# Designing a minibinder for an Rrf2 family regulator

The target is an Rrf2 family transcriptional regulator from Bacilli, possibly a single domain of it. Its site is mostly helical and mixes nonpolar, polar and positively charged side chains.

Target sequence: MPYSTRLATSVHILLAIYHFENKEKVTSTFLANSIQTNPVIVRNLLGKLQKSGLVKVEAGIGGAHLTKQPEDLTLWDIFLAVEDPHKTIFKPHDDTNPNCEVGRVVHSVLDPHLNDIHNQFLQSLKAINLASLITDMDNKIAQN

Starting minibinder, 87 residues: MYIEIGEDSKYAKMAFKLLKAYLKKVGLTLEDVEELRAWINLDDGSKSISFYSKKDKDTVFLFWKNNKLYLFDDDKNKFVYIGRVPQ

Predicted starting complex, target first:
């Protein structure tokens, strides 16, 4: 099963918090309108990001703030905050016939390779930090 | 466009109706509710509610559209139908 939109939506949240810090009160309502998604989905993600120590949300109708420097905040950190680490890109097929020579061994043959590919995918997230995304965003805004 | 529903909003009565419908369904009362917030999407009239449940020690997220009430299921990352609440 593919991962959800949680990673991308969370990155949008973090970019907006950074960009509008000191310009606007960045509330869940503000973010919901920027992203064009339900405010309760935004509140759910902000809760996860706060529990993981990536943002601080002020009480009441207060705004959100980053708690880490953008260069110290990778897509890996965001992924761990908002996605289930037990989900995988590839779902192995169910029970196989142990009385068939292939069925008896197929999982032991294939699963390690699928796990390695999955882990390499996750490690690639460490190579991209919020600071580089902010730089790209600032350049794109300036062009428009 | 989402706007937050305040206590004096013309939308507040429906927001409370939705909250009370959920509370009755799960056996909670207003005494169990903290940090209640609600929104309307002006484009389609749908409404959303969040509150902290003292009894469950967790935040509840509700969505209402076309007379149908939904609960956000975090594990499935989607809204799940839980009943009808007419306008």
């Amino acid at each position: 099963m593919p991962y959800s939109t949680r990673l991308a939506t969370s990155v949008h949240i973090l970019l907006a918090i950074y960009h509008f810090e000191n310009k606007e009160k960045v509330t869940s309502t503000f973010l919901a309108n920027s992203i064009q998604t339900n405010p309760v989905i935004v509140r759910n993600l902000l809760g996860k990001l706060q529990k993981s120590g990536l943002v601080k949300v002020e009480a009441g109708i207060g705004g959100a703030h980053l708690t880490k420097q953008p260069e110290d905040l990778t897509l890996w950190d965001i992924f761990l905050a908002v996605e289930d680490p037990h989900k995988t890109i590839f779902k192995p097929h169910d029970d196989t016939n142990p009385n068939c020579e292939v069925g008896r061994v197929v999982h032991s043959v294939l699963d390690p390779h699928l796990n390695d590919i999955h882990n390499q995918f996750l490690q690639s997230l460490k190579a991209i930090n919020l600071a580089s995304l902010i730089t790209d965003m600032d350049n794109k805004i300036a062009q428009n | 466009m989402y706007i937050e529903i305040g206590e004096d909003s013309k939308y507040a009565k429906m927001a409370f109706k939705l909250l009370k419908a959920y509370l009755k369904k799960v056996g909670l009362t207003l005494e169990d509710v903290e940090e209640l917030r609600a929104w309307i999407n002006l484009d389609d009239g749908s409404k959303s509610i969040s509150f902290y449940s003292k009894k469950d020690k967790d935040t509840v997220f509700l969505f209402w559209k076309n007379n149908k009430l939904y609960l956000f299921d975090d594990d499935k990352n989607k809204f799940v139908y839980i009943g009808r609440v007419p306008q």

The binder's strands lie across target P39, V40 and I41, with target T29, N33, N38, N44, R6, R43 and K48 nearby. All structures and outcomes here are computed, and none has been measured in the lab. Each step makes replacements in the working design, the best binder so far.

1. What does Y2->T + D74->Q do? Prediction: the effect is strongly negative. Binder Y2 rests against target N33, T37, N38 and P39, while D74, in a binder loop, forms salt bridges with target R6 and K48. Without the ring and the charge, the binder cannot be placed reliably. Either loss could be responsible.

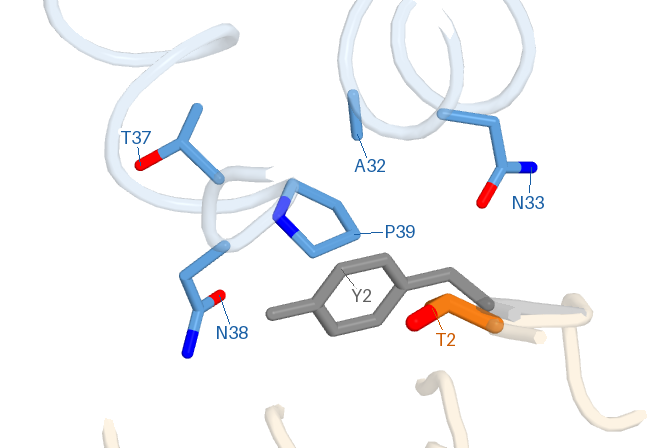
Y2->T, overlaid on the earlier pose near target A32, N33, T37, N38 and P39, with the old side chain gray, the new one orange and target residues blue. Throughout, dashed lines are the polar contacts of just the one model drawn; the text follows the consensus of the predictions, so the two can differ.

2. How does R37->D + S50->A fare? Prediction: the effect is positive, and this becomes the working design. On the binder's second strand, R37 sits near the like charge of target R43, whereas D37 forms a salt bridge with it. On the third, A50 trades serine's hydrogen bond to that arginine for packing and a backbone hydrogen bond. Binder E35 also engages it, while binder W39 stops packing there. Turning repulsion into attraction probably helps, though neither replacement is tested alone.

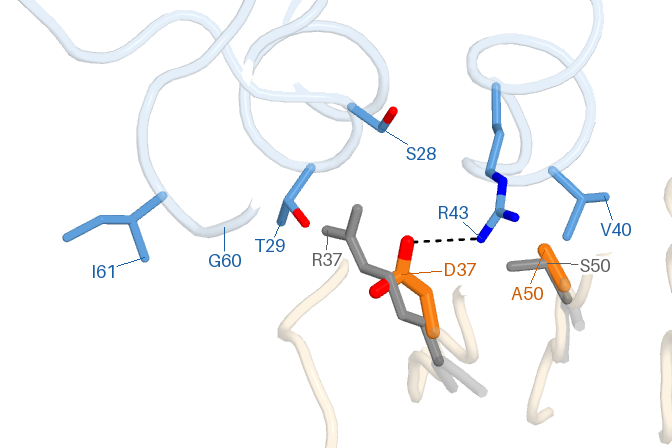
R37->D + S50->A beside target S28, T29, V40 and R43.

3. What happens with E4->F? Prediction: a large negative effect. E4, on the binder's first strand, lies against target T29 and hydrogen-bonds to it. Phenylalanine cannot make that bond and only grazes the threonine, and binder Y2 loses its packing against target N33. This spot seems to suit a polar side chain.

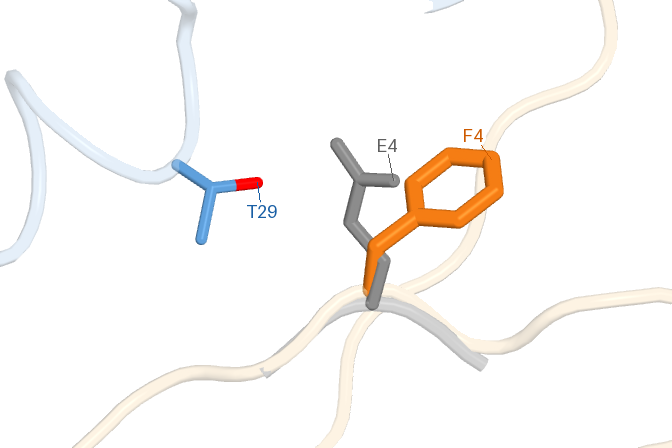
E4->F beside target T29.

4. What about I49->V + A50->W? Prediction: the pair has a strongly negative effect. Binder I49 hardly reaches target V40, while its neighbor A50 sits against target R43. The variant has no dependable docked position. Tryptophan may crowd the arginine, or valine may support the binder's fold less well.

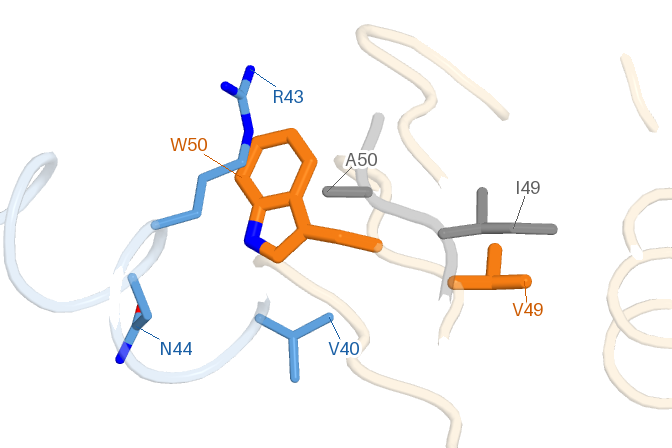
I49->V + A50->W near target V40, R43 and N44.

5. How does F79->V play out? Prediction: the effect is sharply negative. F79, on the binder's sixth strand, covers target V40 and I41, and with valine no convincing complex emerges. Valine is also hydrophobic, but is probably too short to span this patch.

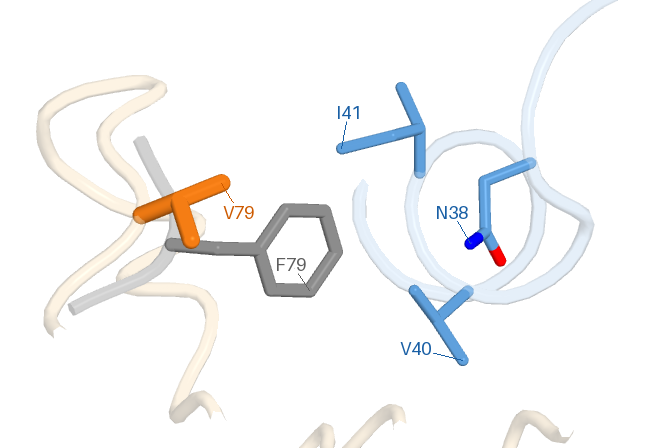
F79->V, overlaid on the earlier pose near target N38, V40 and I41.

6. What follows from D37->E + A50->Y? Prediction: a negative effect. Binder E37 keeps the salt bridge to target R43, and binder Y50 packs against that arginine and hydrogen-bonds to it. Binder E35, however, loses its backbone hydrogen bond there. The larger side chains may fit less comfortably, though the contacts explain little.

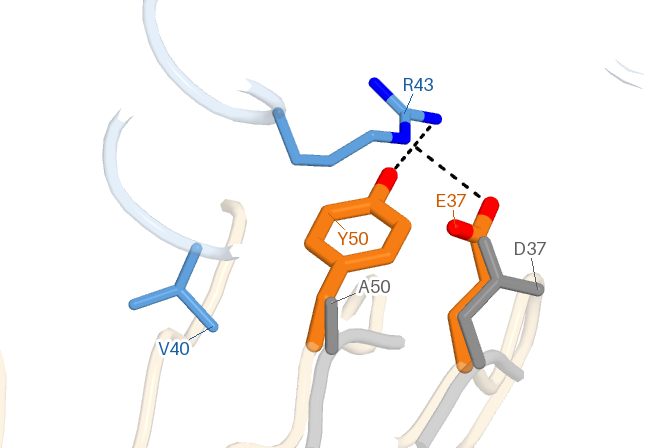
D37->E + A50->Y beside target V40 and R43.

7. What does Y2->W do? Prediction: its effect is positive, and W2 joins the working design. On the binder's first strand, tryptophan keeps the backbone hydrogen bond to target N33 and the packing against target N38 and P39. It gives up packing against target N33 and T37 but hydrogen-bonds to the latter's backbone, and binder F79 gains contact with target N38. A broad ring carrying an NH donor plausibly suits this exposed backbone.

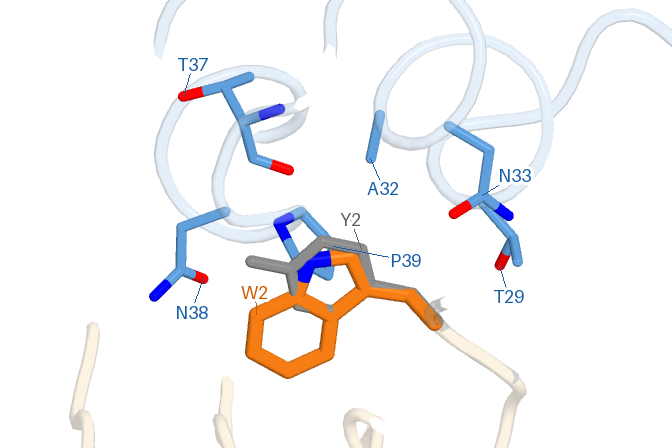
Y2->W among target N33, T37, N38 and P39.

8. How does W39->H fare? Prediction: the effect is strongly negative. W39, on the binder's second strand, hydrogen-bonds to target T29 and spans target T29, P39 and V40. Histidine keeps the bond but misses the valine, and binder E4 loses its own bond to the threonine. Binder S48 picks up contact with target V40, apparently a poor substitute for the larger ring.

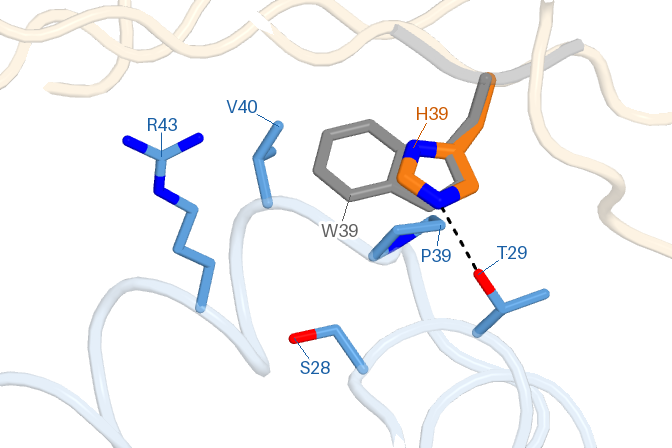
W39->H near target T29, P39, V40 and R43.

9. What happens with W39->Y + F79->K? Prediction: together they have a negative effect. Binder Y39 preserves tryptophan's packing but not its hydrogen bond to target T29. Binder K79 makes no lasting contact, perhaps because a charge is ill suited to target V40 and I41. The binder shifts, and its W2 and E4 lose their hydrogen bonds. Neither replacement can be singled out.

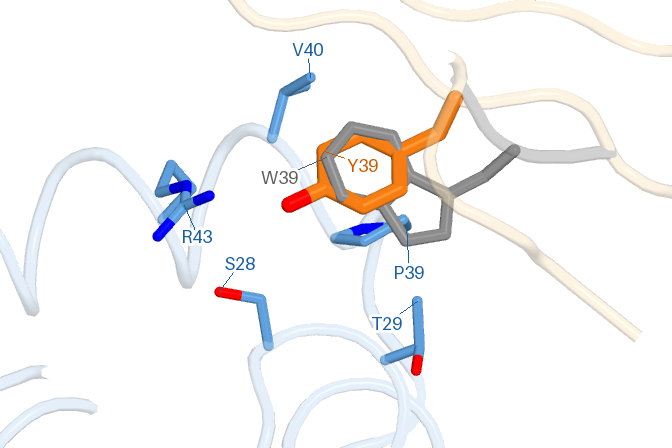
W39->Y near target T29, P39, V40 and R43.

10. What about E35->D + D74->Q? Prediction: a large negative effect. Binder D35 loses the backbone hydrogen bond that E35 makes to target R43. Binder Q74 merely brushes target S4, T5 and R6, giving up the salt bridges to target R6 and K48 and the hydrogen bond to target N44, and the pose moves. Both variants containing Q74 fare badly, suggesting that the charge matters, although neither isolates it.

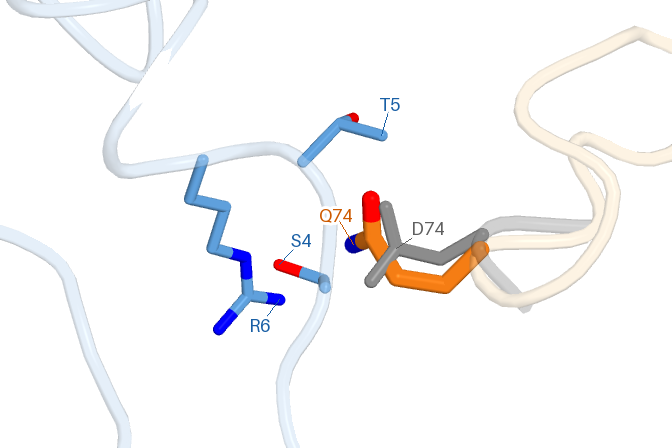
D74->Q near target S4, T5 and R6, with the old binder overlaid on the new pose.

11. How does F61->Y play out? Prediction: the effect is about neutral, so F61 stays. On the binder's fourth strand, either ring lies against target V40, R43 and N44. Binder F72 gains contact with target N44, while binder E4 loses its bond to target T29. The added hydroxyl finds no partner on the target, so the ring appears to do the work.

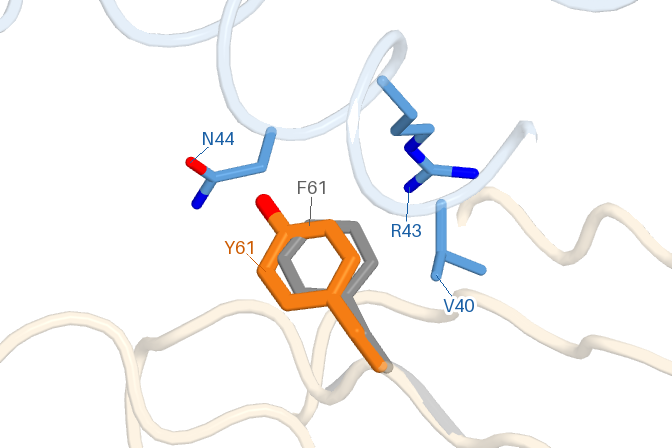
F61->Y beside target V40, R43 and N44.

12. What follows from I49->Q? Prediction: the effect is heavily negative. Binder I49 only skims target V40, yet the variant cannot be docked with confidence. Interface contacts do not explain this. Isoleucine may instead support the binder's core, where a polar glutamine would fit poorly.

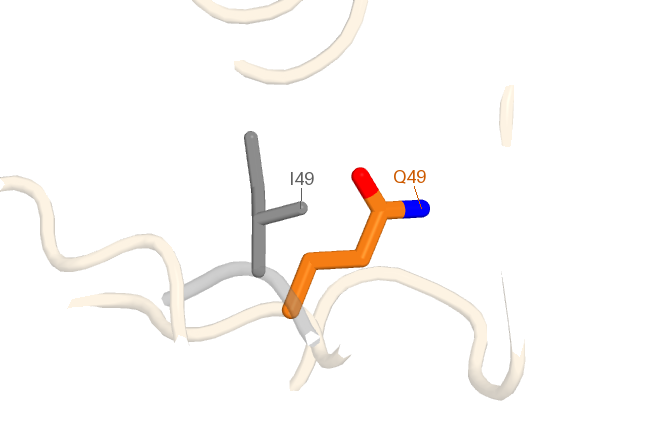
I49->Q, overlaid on the earlier pose, with no target residue close enough to draw.

13. What does M1->G do? Prediction: an essentially neutral effect, and M1 is retained. Both methionine and glycine make only glancing contact with target N33, so the binder's first side chain probably contributes little.

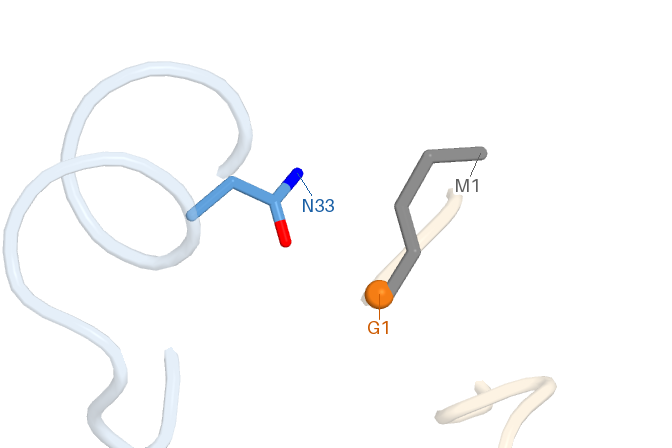
M1->G near target N33.

14. How does W2->Y + F79->L fare? Prediction: the combined effect is strongly negative. Binder Y2 gives up the hydrogen bond to the backbone of target T37, undoing step 7. Binder L79 fails to hold phenylalanine's contacts with target N38, V40 and I41. Given steps 5 and 7, both replacements probably contribute.

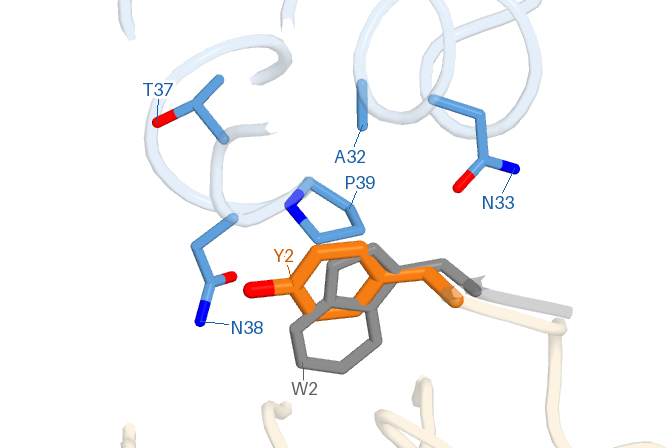
W2->Y among target N33, T37, N38 and P39.

15. What happens with W39->S + N77->D? Prediction: the effect is negative. Binder S39 still hydrogen-bonds to target T29 and touches target P39, but loses packing against target T29 and V40, and binder E4 loses its hydrogen bond. On the binder's sixth strand, D77 exchanges asparagine's hydrogen bond to target R6 for a salt bridge and also bonds to target S4. The lost packing may outweigh these polar gains.

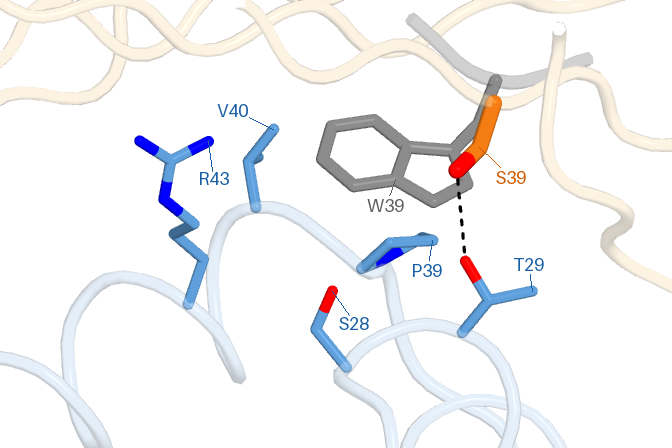
W39->S near target T29, P39, V40 and R43.

16. What about W39->N + S48->H? Prediction: a strongly negative effect. In the working design, W39 covers target T29, P39 and V40, and binder S48 hydrogen-bonds to target N38. The variant yields no trustworthy complex. The missing ring, crowding by histidine or both could be the cause.

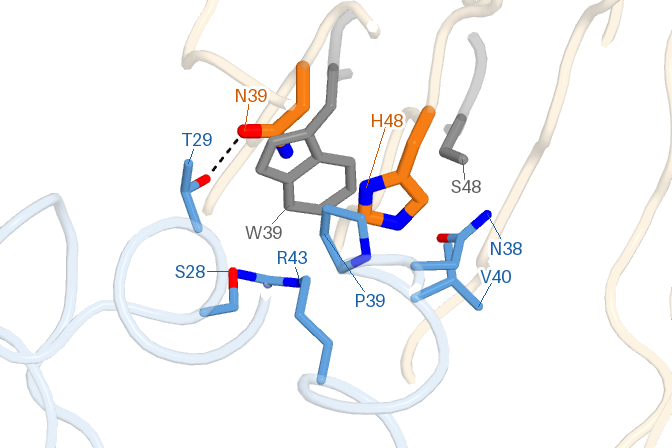
W39->N + S48->H near target T29, N38, P39 and V40.

The best design overall carries Y2->W + R37->D + S50->A. The predicted effect relative to the start is strongly positive, and the interface is modelled with confidence.

Final sequence: MWIEIGEDSKYAKMAFKLLKAYLKKVGLTLEDVEELDAWINLDDGSKSIAFYSKKDKDTVFLFWKNNKLYLFDDDKNKFVYIGRVPQ

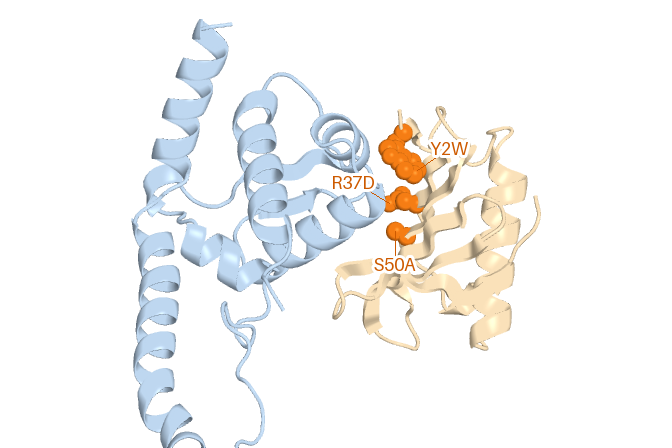
The final complex, with the target pale blue, the binder pale orange and the side chains that differ from the start as orange spheres.

So what does this target want from a binder? The predictions favor aromatic cover over target P39, V40 and I41, supplied by binder W2, W39, F61, F72 and F79. The tryptophans also make hydrogen bonds, and tyrosine serves about as well at binder position 61.

Around that patch, the predictions favor acids facing the target's positive charges: binder D37, with a small A50 nearby, at target R43, and binder D74 at target R6 and K48. Binder E4, E35, S48 and N77 add hydrogen bonds to target T29, R43, N38 and R6, respectively.

On the binder, the predictions argue against smaller side chains at 39 and 79, phenylalanine at 4 and glutamine at 49. Less certainly, since the evidence comes from paired replacements, they also argue against a positive charge at 37, bulk at 50 and losing the charge at 74.